Antibody Fv substitutions against a HicA family toxin

The target was a bacterial addiction module toxin of the HicA family.

Target sequence: MTAKELRHILKAKGCVEVRQNGSHLMVRCGNCPTVIPVHAGEDIGPGLLRKIERQLEPCLGKGWLK

Starting Fv (VH and VL, each numbered sequentially): VH: QVQLVQSGAEVKKPGASVKVSCKASGYTFTDHDIHWVRQAPGQGLEWMGYIMIKVGLAKYHQNFKDRVTMTRDTSISTAYMELSRLRSDDTAVYYCARAGGDDDDSYALNYWGQGTTVTVSS VL: DIVMSQSPSSLSASVGDRVTITCKSSQSLSFPGFDVNFLAWYQQKPGKSPKLLIYWASNRASGVPDRFSGSGSGTDFTLTISSLQPEDFATYYCQQDAYSVTFGQGTKLEIK

Modelled complex:
């Protein structure tokens, strides 16, 4: 999954992009924060993607990415 | 106990396709993603991609995205990797590996199949 | 892809030695708001499948002897074997899963 695809999903779920620090985009979904890598190529590794999914579950619901 | 059993060795000619199977047992198949990793003779490990088993969505490494297809059949707990337009440098051992799930300590590749040798020769 | 560089490419050591293998990534594997580094270590013996040793830089996988330890953060990581045993003859790979998935080129450990 690319960073562009994930950002689109999160925007559709009401999340806001807070700021970008280098290649790290800070995102907030209600009270749940996360960080998305926005480096060249924009691919998110599967390990990081699963941690992002877990980090946002309290606000977006279990399995919100699946 | 978790087990991944792969299909047997394959010998192919350049331009052909190969489809490797990976049958899972000892866990809930849809709770874990399956990765495919290959290793050419005397070389290191090369990640090819993975499939999210629950939804059937696959993501591929850029080097393989136009030649590889990863699928699964949840009714028989089996994942598949098909590589097309084979060439001699596709000669390798192909592994399936299970990622950790939500109830595991991590999402690292914690169980591996025995490997499938694919030989591509003219 | 990010580059994962291991050092050394090979080494020979005696039973009982302390062995250190390093892995450097071209990008930080630490992210603000996450308490882990997205790095794992695998052991592969000749003719066998890889085996997970260490996840999230420093956590031993189940069943892995406590002579194996991982350390480091950000871009610089280390696998240490505190007292080398004959069964530790293998090739060791680091692997990141934050930016796609990349393995290091491997470190071949030979027992003298």
């Amino acid at each position: 999954m690319t960073a562009k695809e994930l950002r689109h999903i999160l925007k559709a779920k009401g999340c806001v992009e807070v700021r970008q620090n280098g290649s790290h985009l800070m995102v907030r979904c209600g009270n749940c924060p996360t960080v998305i890598p926005v480096h060249a190529g924009e691919d998110i590794g599967p390990g990081l993607l699963r941690k992002i999914e877990r980090q946002l579950e309290p606000c977006l619901g279990k399995g919100w990415l699946k | 106990q978790v087990q991944l059993v792969q299909s047997g060795a394959e010998v192919k000619k350049p331009g052909a396709s190969v489809k490797v199977s990976c049958k899972a047992s000892g866990y809930t198949f849809t709770d874990h993603d399956i990765h495919w990793v290959r290793q050419a003779p005397g070389q290191g490990l090369e990640w090819m991609g993975y499939i999210m088993i629950k939804v059937g969505l696959a993501k591929y490494h850029q080097n393989f995205k136009d030649r590889v297809t990863m699928t699964r059949d949840t009714s028989i707990s089996t994942a598949y990797m098909e590589l097309s337009r084979l060439r001699s440098d596709d000669t390798a051992v192909y592994y399936c590996a299970r990622a950790g799930g939500d109830d595991d300590d991590s999402y690292a590749l914690n169980y591996w199949g025995q490997g499938t040798t694919v030989t591509v020769s003219s | 892809d990010i580059v994962m560089s291991q050092s050394p490419s090979s080494l020979s050591a005696s039973v009982g030695d302390r062995v250190t293998i390093t892995c450097k990534s071209s990008q930080s594997l630490s992210f603000p708001g996450f308490d882990v580094n997205f790095l794992a270590w695998y052991q592969q013996k000749p003719g066998k499948s890889p085996k997970l040793l260490i996840y999230w830089a420093s956590n031993r996988a189940s069943g892995v002897p406590d002579r194996f330890s991982g350390s480091g953060s950000g871009t610089d990581f280390t696998l240490t074997i505190s007292s080398l045993q004959p069964e530790d003859f293998a090739t060791y790979y680091c692997q990141q899963d934050a930016y796609s998935v990349t393995f290091g080129q491997g470190t071949k450990l030979e027992i003298k």

All structures and effects on binding described here came from computation, not from measurement.

1. VL D35W was predicted to weaken binding, so the starting design remained the parent sequence. VL Asp35, in CDR-L1, had only grazed target Lys51, and the tryptophan found no lasting partner. Giving up a negative charge near a lysine, with no packing in return, may explain the loss.

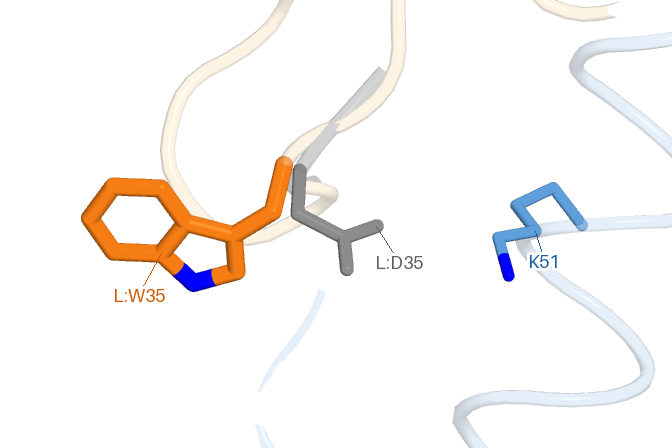
VL D35W near target Lys51, with the old side chain in gray, the new one in orange and the target in blue. Here and below, any dashes link polar atoms that lie close in one sampled model; some don't hold up in repeat predictions, and the text doesn't count them.

2. VL Y99L left predicted affinity about the same and was not kept. In CDR-L3, the tyrosine had rested on target Pro37 and His39, whereas the leucine lay against His39 and Glu42. VL Asp1 also gained a backbone hydrogen bond with target Glu42, so the design seems to have traded contacts of similar worth.

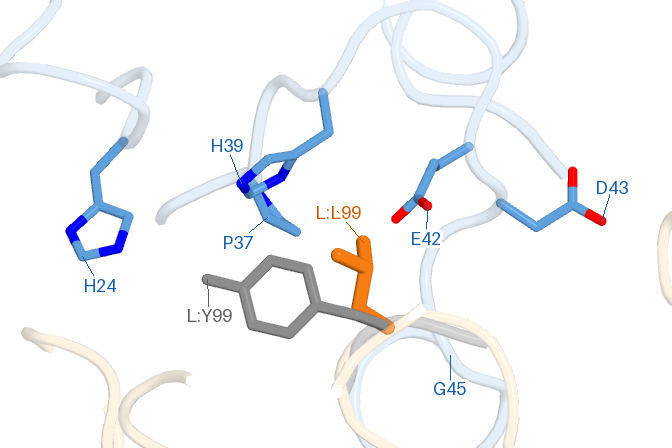
VL Y99L among target residues including Pro37, His39 and Glu42.

3. With VH D33N, predicted affinity fell, and the aspartate stayed. This CDR-H1 residue had formed a salt bridge with target Arg50, but the neutral asparagine held no steady contact. CDR-H3 contacts shifted too: VH Asp102 let go of target Arg54 and Lys66, while VH Asp105 paired with Arg54. Since the two side chains are alike in size, the loss of charge beside a basic surface was the likely cause.

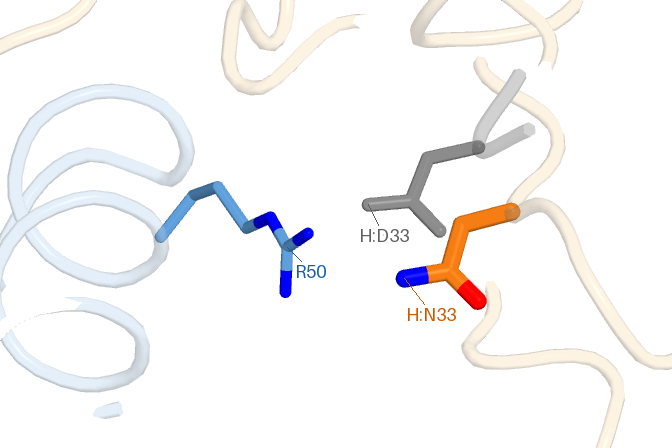
VH D33N shown with target Arg50.

4. VH Y107L, in CDR-H3, was predicted to destabilize the complex and was dropped. The tyrosine had lain against Arg50 and Lys51 on the target helix, while the leucine met Pro46 and Arg50. VH Asp105 gained salt bridges to target Arg50 and Arg54, but VH Asp33 lost its bridge to Arg50. The cost may have come from this rearrangement as much as from the side chain itself.

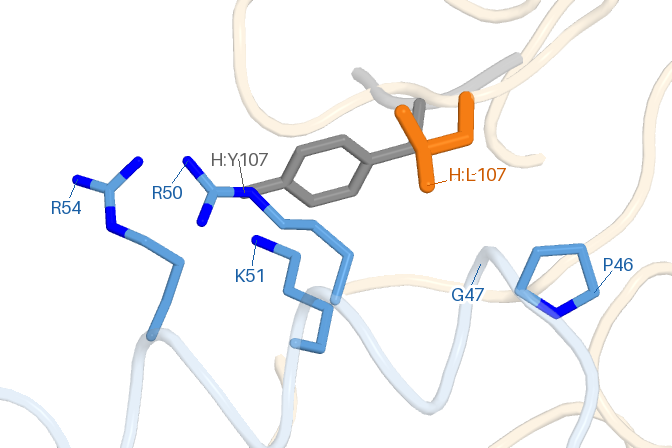
VH Y107L with target Pro46, Gly47, Arg50, Lys51 and Arg54.

5. Made together, VL W56F and VL A98Y were expected to hurt, and neither was carried forward. In CDR-L2, phenylalanine touched target Lys51 as tryptophan had. In CDR-L3, tyrosine kept alanine's backbone hydrogen bond with target Gly45 and its contact with Leu48. Farther off, VH Asp102 lost its links to target Arg54 and Lys66. The local contacts did not explain the result, and neither substitution could be blamed alone.

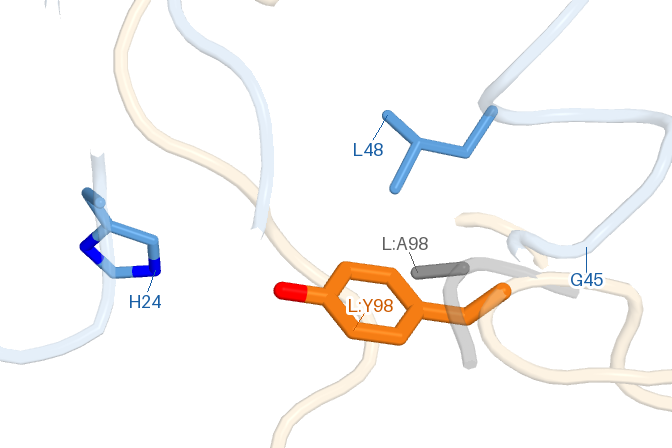
VL A98Y with target His24, Gly45 and Leu48.

6. The pairing of VH G100S and VH G101Y was predicted to strengthen binding, and this design became the parent sequence. Neither CDR-H3 glycine had held a steady contact, nor did the serine, but the tyrosine settled against target Arg50 and Lys66. VH Asp33 switched its salt bridge from target Arg50 to Lys66, and VH Asp102 lost both its bridge to Lys66 and an unfavorable approach to target Glu57. Added packing, less repulsion or a less flexible loop could each have contributed, and the two substitutions were not separated here.

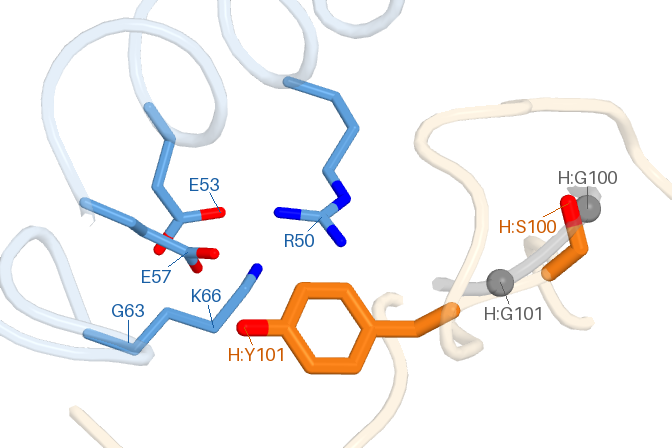
VH G100S and G101Y with target residues including Arg50, Glu53, Glu57 and Lys66.

7. Predicted affinity fell with VL V36W, which was set aside. The CDR-L1 valine had touched only target Lys51, while the tryptophan also reached Val35, Leu48 and Gln55. However, VL Gly33 lost its backbone hydrogen bond to target Gln55, and VH Lys59 parted from target Met1 and Glu5. The bulky ring probably won its contacts by disturbing the fit elsewhere.

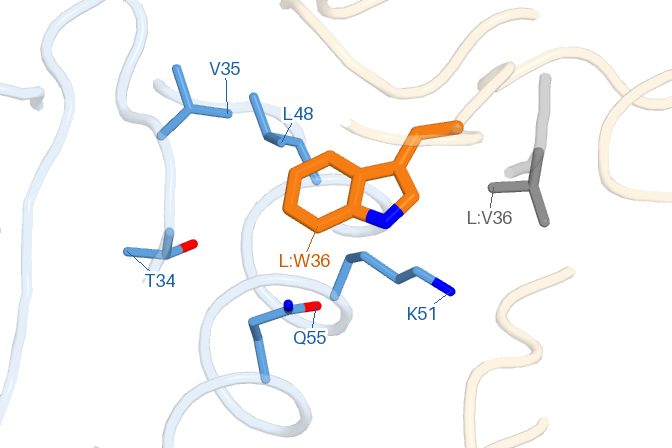
VL V36W with target Thr34, Val35, Leu48, Lys51 and Gln55.

8. VH L57I made little difference to predicted binding, and the parent sequence stood. The CDR-H2 leucine had just brushed target Met1, and the isoleucine had no regular contact. An exchange of similar hydrophobic residues at the rim apparently had little to gain or lose.

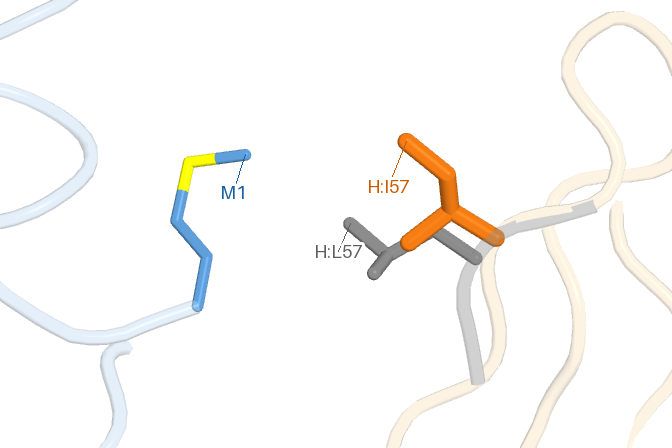
VH L57I shown with target Met1.

9. VH Y107F was predicted to weaken binding and was not adopted. In this parent sequence the tyrosine covered target Pro46, Gly47 and Arg50; without its hydroxyl, the ring lay on Arg50, Lys51 and Arg54. Neighboring contacts were reshuffled, with VH Asp105 gaining a salt bridge to target Arg54 and VH Asp103 losing its backbone hydrogen bond there. As with leucine, the altered arrangement of CDR-H3 may have been the cost.

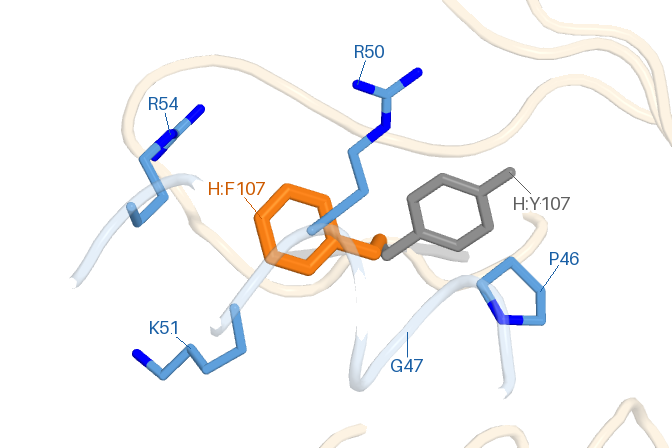
VH Y107F with target Pro46, Gly47, Arg50, Lys51 and Arg54.

10. VL D97Y was expected to hurt, so CDR-L3 kept its aspartate. That residue had nestled against target Pro46 and Gly47 and made backbone-to-backbone hydrogen bonds with Gly47 and Leu48, at the start of the helix. Tyrosine retained only the Gly47 interactions. Although such bonds do not use the side chain, a large ring may have shifted the main chain enough to break one.

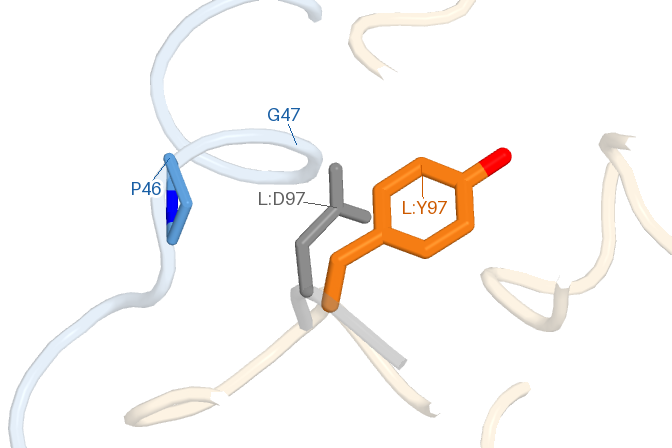
VL D97Y with target Pro46 and Gly47.

11. With VH Y101P, predicted affinity fell sharply, and the design was discarded. The tyrosine's packing against target Arg50 and Lys66 disappeared, and proline offered nothing in its place. Along the loop, VH Asp103 lost its hydrogen bond to target Arg54, and VH Asp105 its packing against target Lys51. Proline restricts the backbone and lacks an amide hydrogen, so it may have distorted CDR-H3 as well as removing a ring.

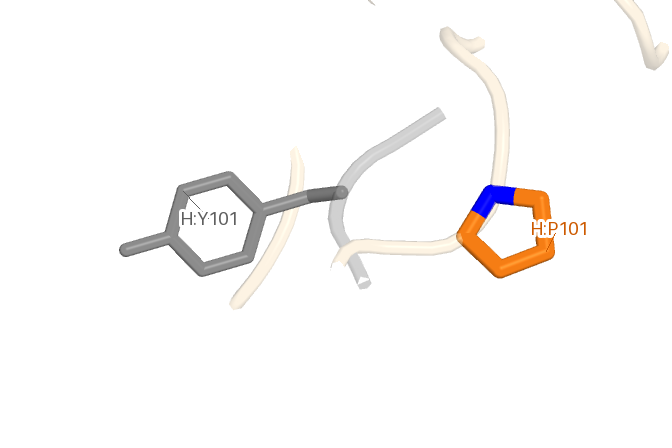
VH Y101P, with the old binder laid onto the new pose and no target residue close enough to draw.

12. VL Q27R was predicted to stabilize the complex and joined the parent sequence. The CDR-L1 glutamine had no steady partner, whereas the longer, positively charged arginine formed a salt bridge with target Glu42. VH Lys59 also paired with target Asp43, although it left Met1, and VH Asp33 lost its bridge to target Lys66. Better charge matching with this acidic target loop was the plausible source of the gain.

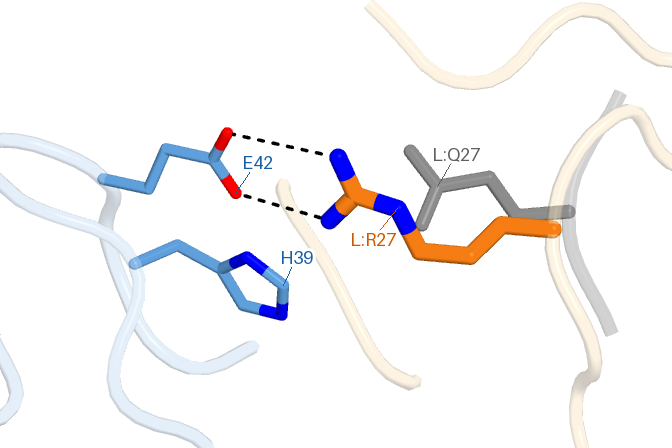
VL Q27R with target His39 and Glu42.

13. VH Y50R, in CDR-H2, was predicted to destabilize the complex and went no further. Both side chains touched target Pro46, but with arginine present VH His35 no longer did. Proline rings sit well against aromatic faces, and a flexible, charged side chain probably made a poorer lining for this pocket.

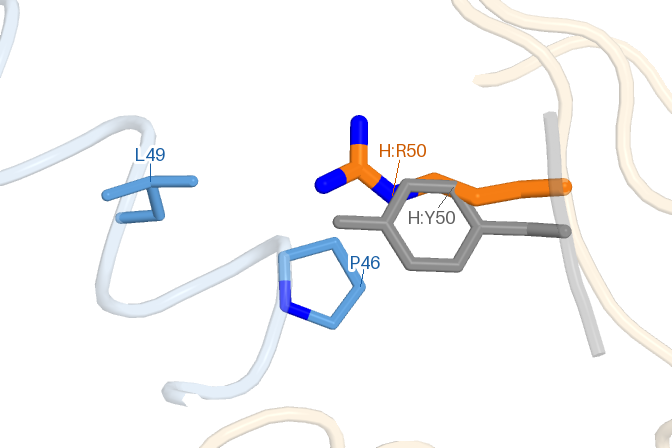
VH Y50R with target Pro46 and Leu49.

14. Predicted affinity was essentially unchanged by VH Y107I, and the tyrosine was retained. Isoleucine gave up the packing against target Pro46, Gly47 and Arg50 without forming any steady replacement. The contacts did not explain why this was tolerated when leucine and phenylalanine were not, though each was tried in a different parent sequence.

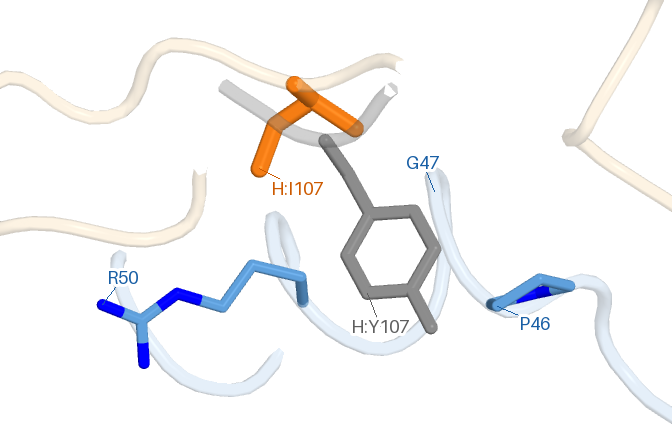
VH Y107I with target Pro46, Gly47 and Arg50.

15. VH D102Y was expected neither to help nor to hurt, and was left out. By this stage the CDR-H3 aspartate only skimmed target Arg50, and the tyrosine did not engage the target. Neither charge nor size seemed to matter much here in this parent sequence.

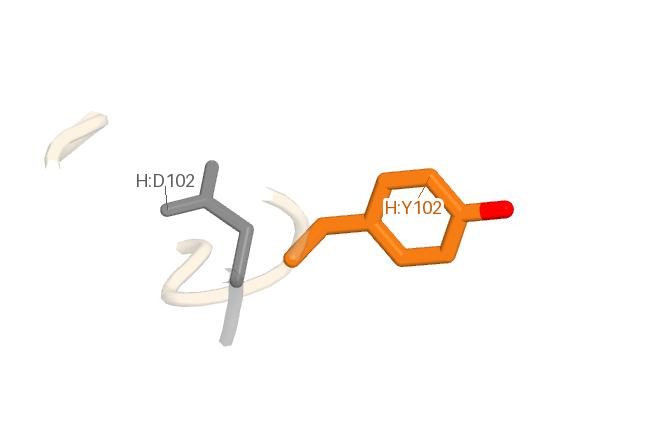
VH D102Y, with no target residue near enough to be drawn.

16. Predicted affinity rose with VL F34L, which entered the parent sequence. The CDR-L1 phenylalanine had contacted target Leu48, Lys51, Ile52 and Gln55; leucine kept Lys51 and Gln55 and added Val35. VL Phe31 also reached target Val35, VL Pro32 met target Met26, and VH Asp102 gained a backbone hydrogen bond to target Arg50. The smaller residue may have let CDR-L1 settle onto the target's strands, outweighing losses such as the contacts of VL Val36 and Trp56 with target Lys51.

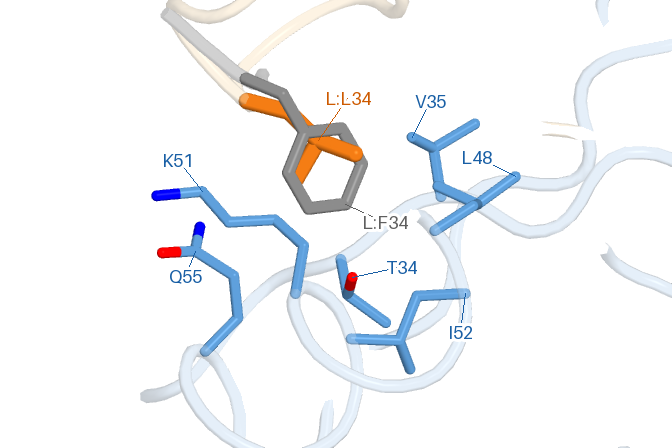
VL F34L with target residues including Val35, Leu48, Lys51, Ile52 and Gln55.

17. The reversion VH Y101G left predicted binding about level and was not taken up. The tyrosine had leaned on target Arg50 and hydrogen-bonded to Glu53 and Lys66, while glycine made a backbone hydrogen bond to Arg54 instead. The ring therefore looked dispensable in this setting, which suggests that proline's large penalty arose from backbone geometry. It also left open whether VH Ser100 had contributed to the gain in design 6.

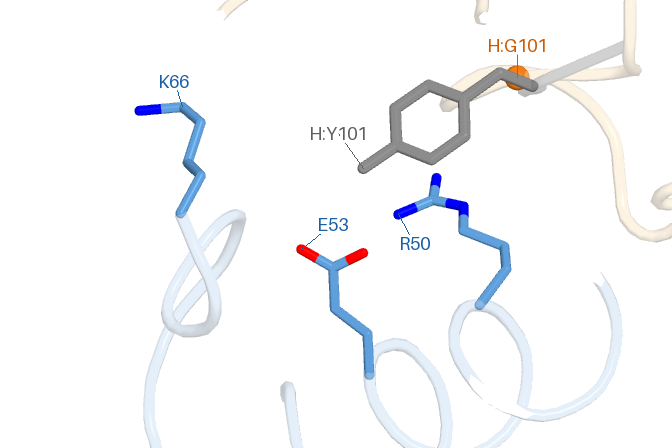
VH Y101G with target Arg50, Glu53 and Lys66.

The best design overall was design 16, carrying VH G100S, VH G101Y, VL Q27R and VL F34L. It was predicted to bind far better than the starting Fv, and its interface was modelled with confidence.

Final sequence: VH: QVQLVQSGAEVKKPGASVKVSCKASGYTFTDHDIHWVRQAPGQGLEWMGYIMIKVGLAKYHQNFKDRVTMTRDTSISTAYMELSRLRSDDTAVYYCARASYDDDDSYALNYWGQGTTVTVSS VL: DIVMSQSPSSLSASVGDRVTITCKSSRSLSFPGLDVNFLAWYQQKPGKSPKLLIYWASNRASGVPDRFSGSGSGTDFTLTISSLQPEDFATYYCQQDAYSVTFGQGTKLEIK

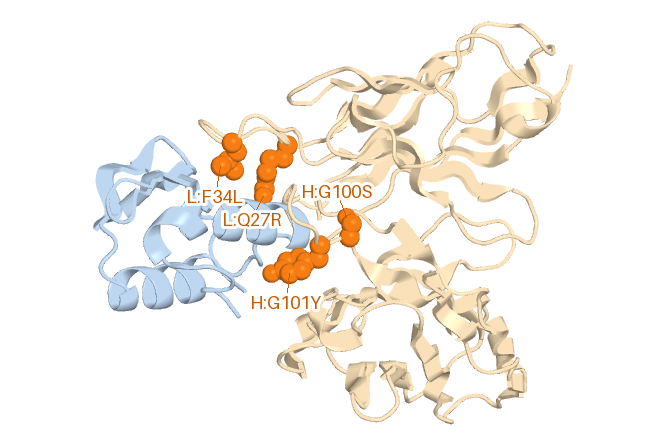
The whole final complex, with the target in pale blue, the binder in pale orange and side chains that differ from the start as orange spheres.

The predictions favored a binder that gripped the start of the target helix. VH His35, Tyr50 and Tyr107 and VL Val101 surrounded target Pro46, while VL Phe38 covered target Gly47, Leu48 and Lys51. The backbones of VL Asp97 and Ala98 bonded to those of target Gly45, Gly47 and Leu48. Here an aromatic residue was preferred to arginine at VH 50, and the compact aspartate to tyrosine at VL 97.

Around this core, the predictions favored hydrophobic CDR-L1 residues against the target's strands, namely VL Phe31, Pro32 and a moderately sized Leu34. They also favored matched charges, with arginine at VL 27 facing target Glu42 and aspartates retained at VH 33 and VL 35. In the final model, VH Asp105 paired with target Lys51 as well. CDR-H3 did well with VH Ser100 and Tyr101 together, although glycine could stand in at 101, and nothing tried at VH 107 bettered tyrosine.

The computed results argued most strongly against proline at VH 101, and also against tryptophan at VL 35 or 36, leucine or phenylalanine at VH 107, and the combination of VL W56F with A98Y. Added bulk seemed unhelpful where it cost an existing backbone hydrogen bond, even when the new side chain touched more of the target.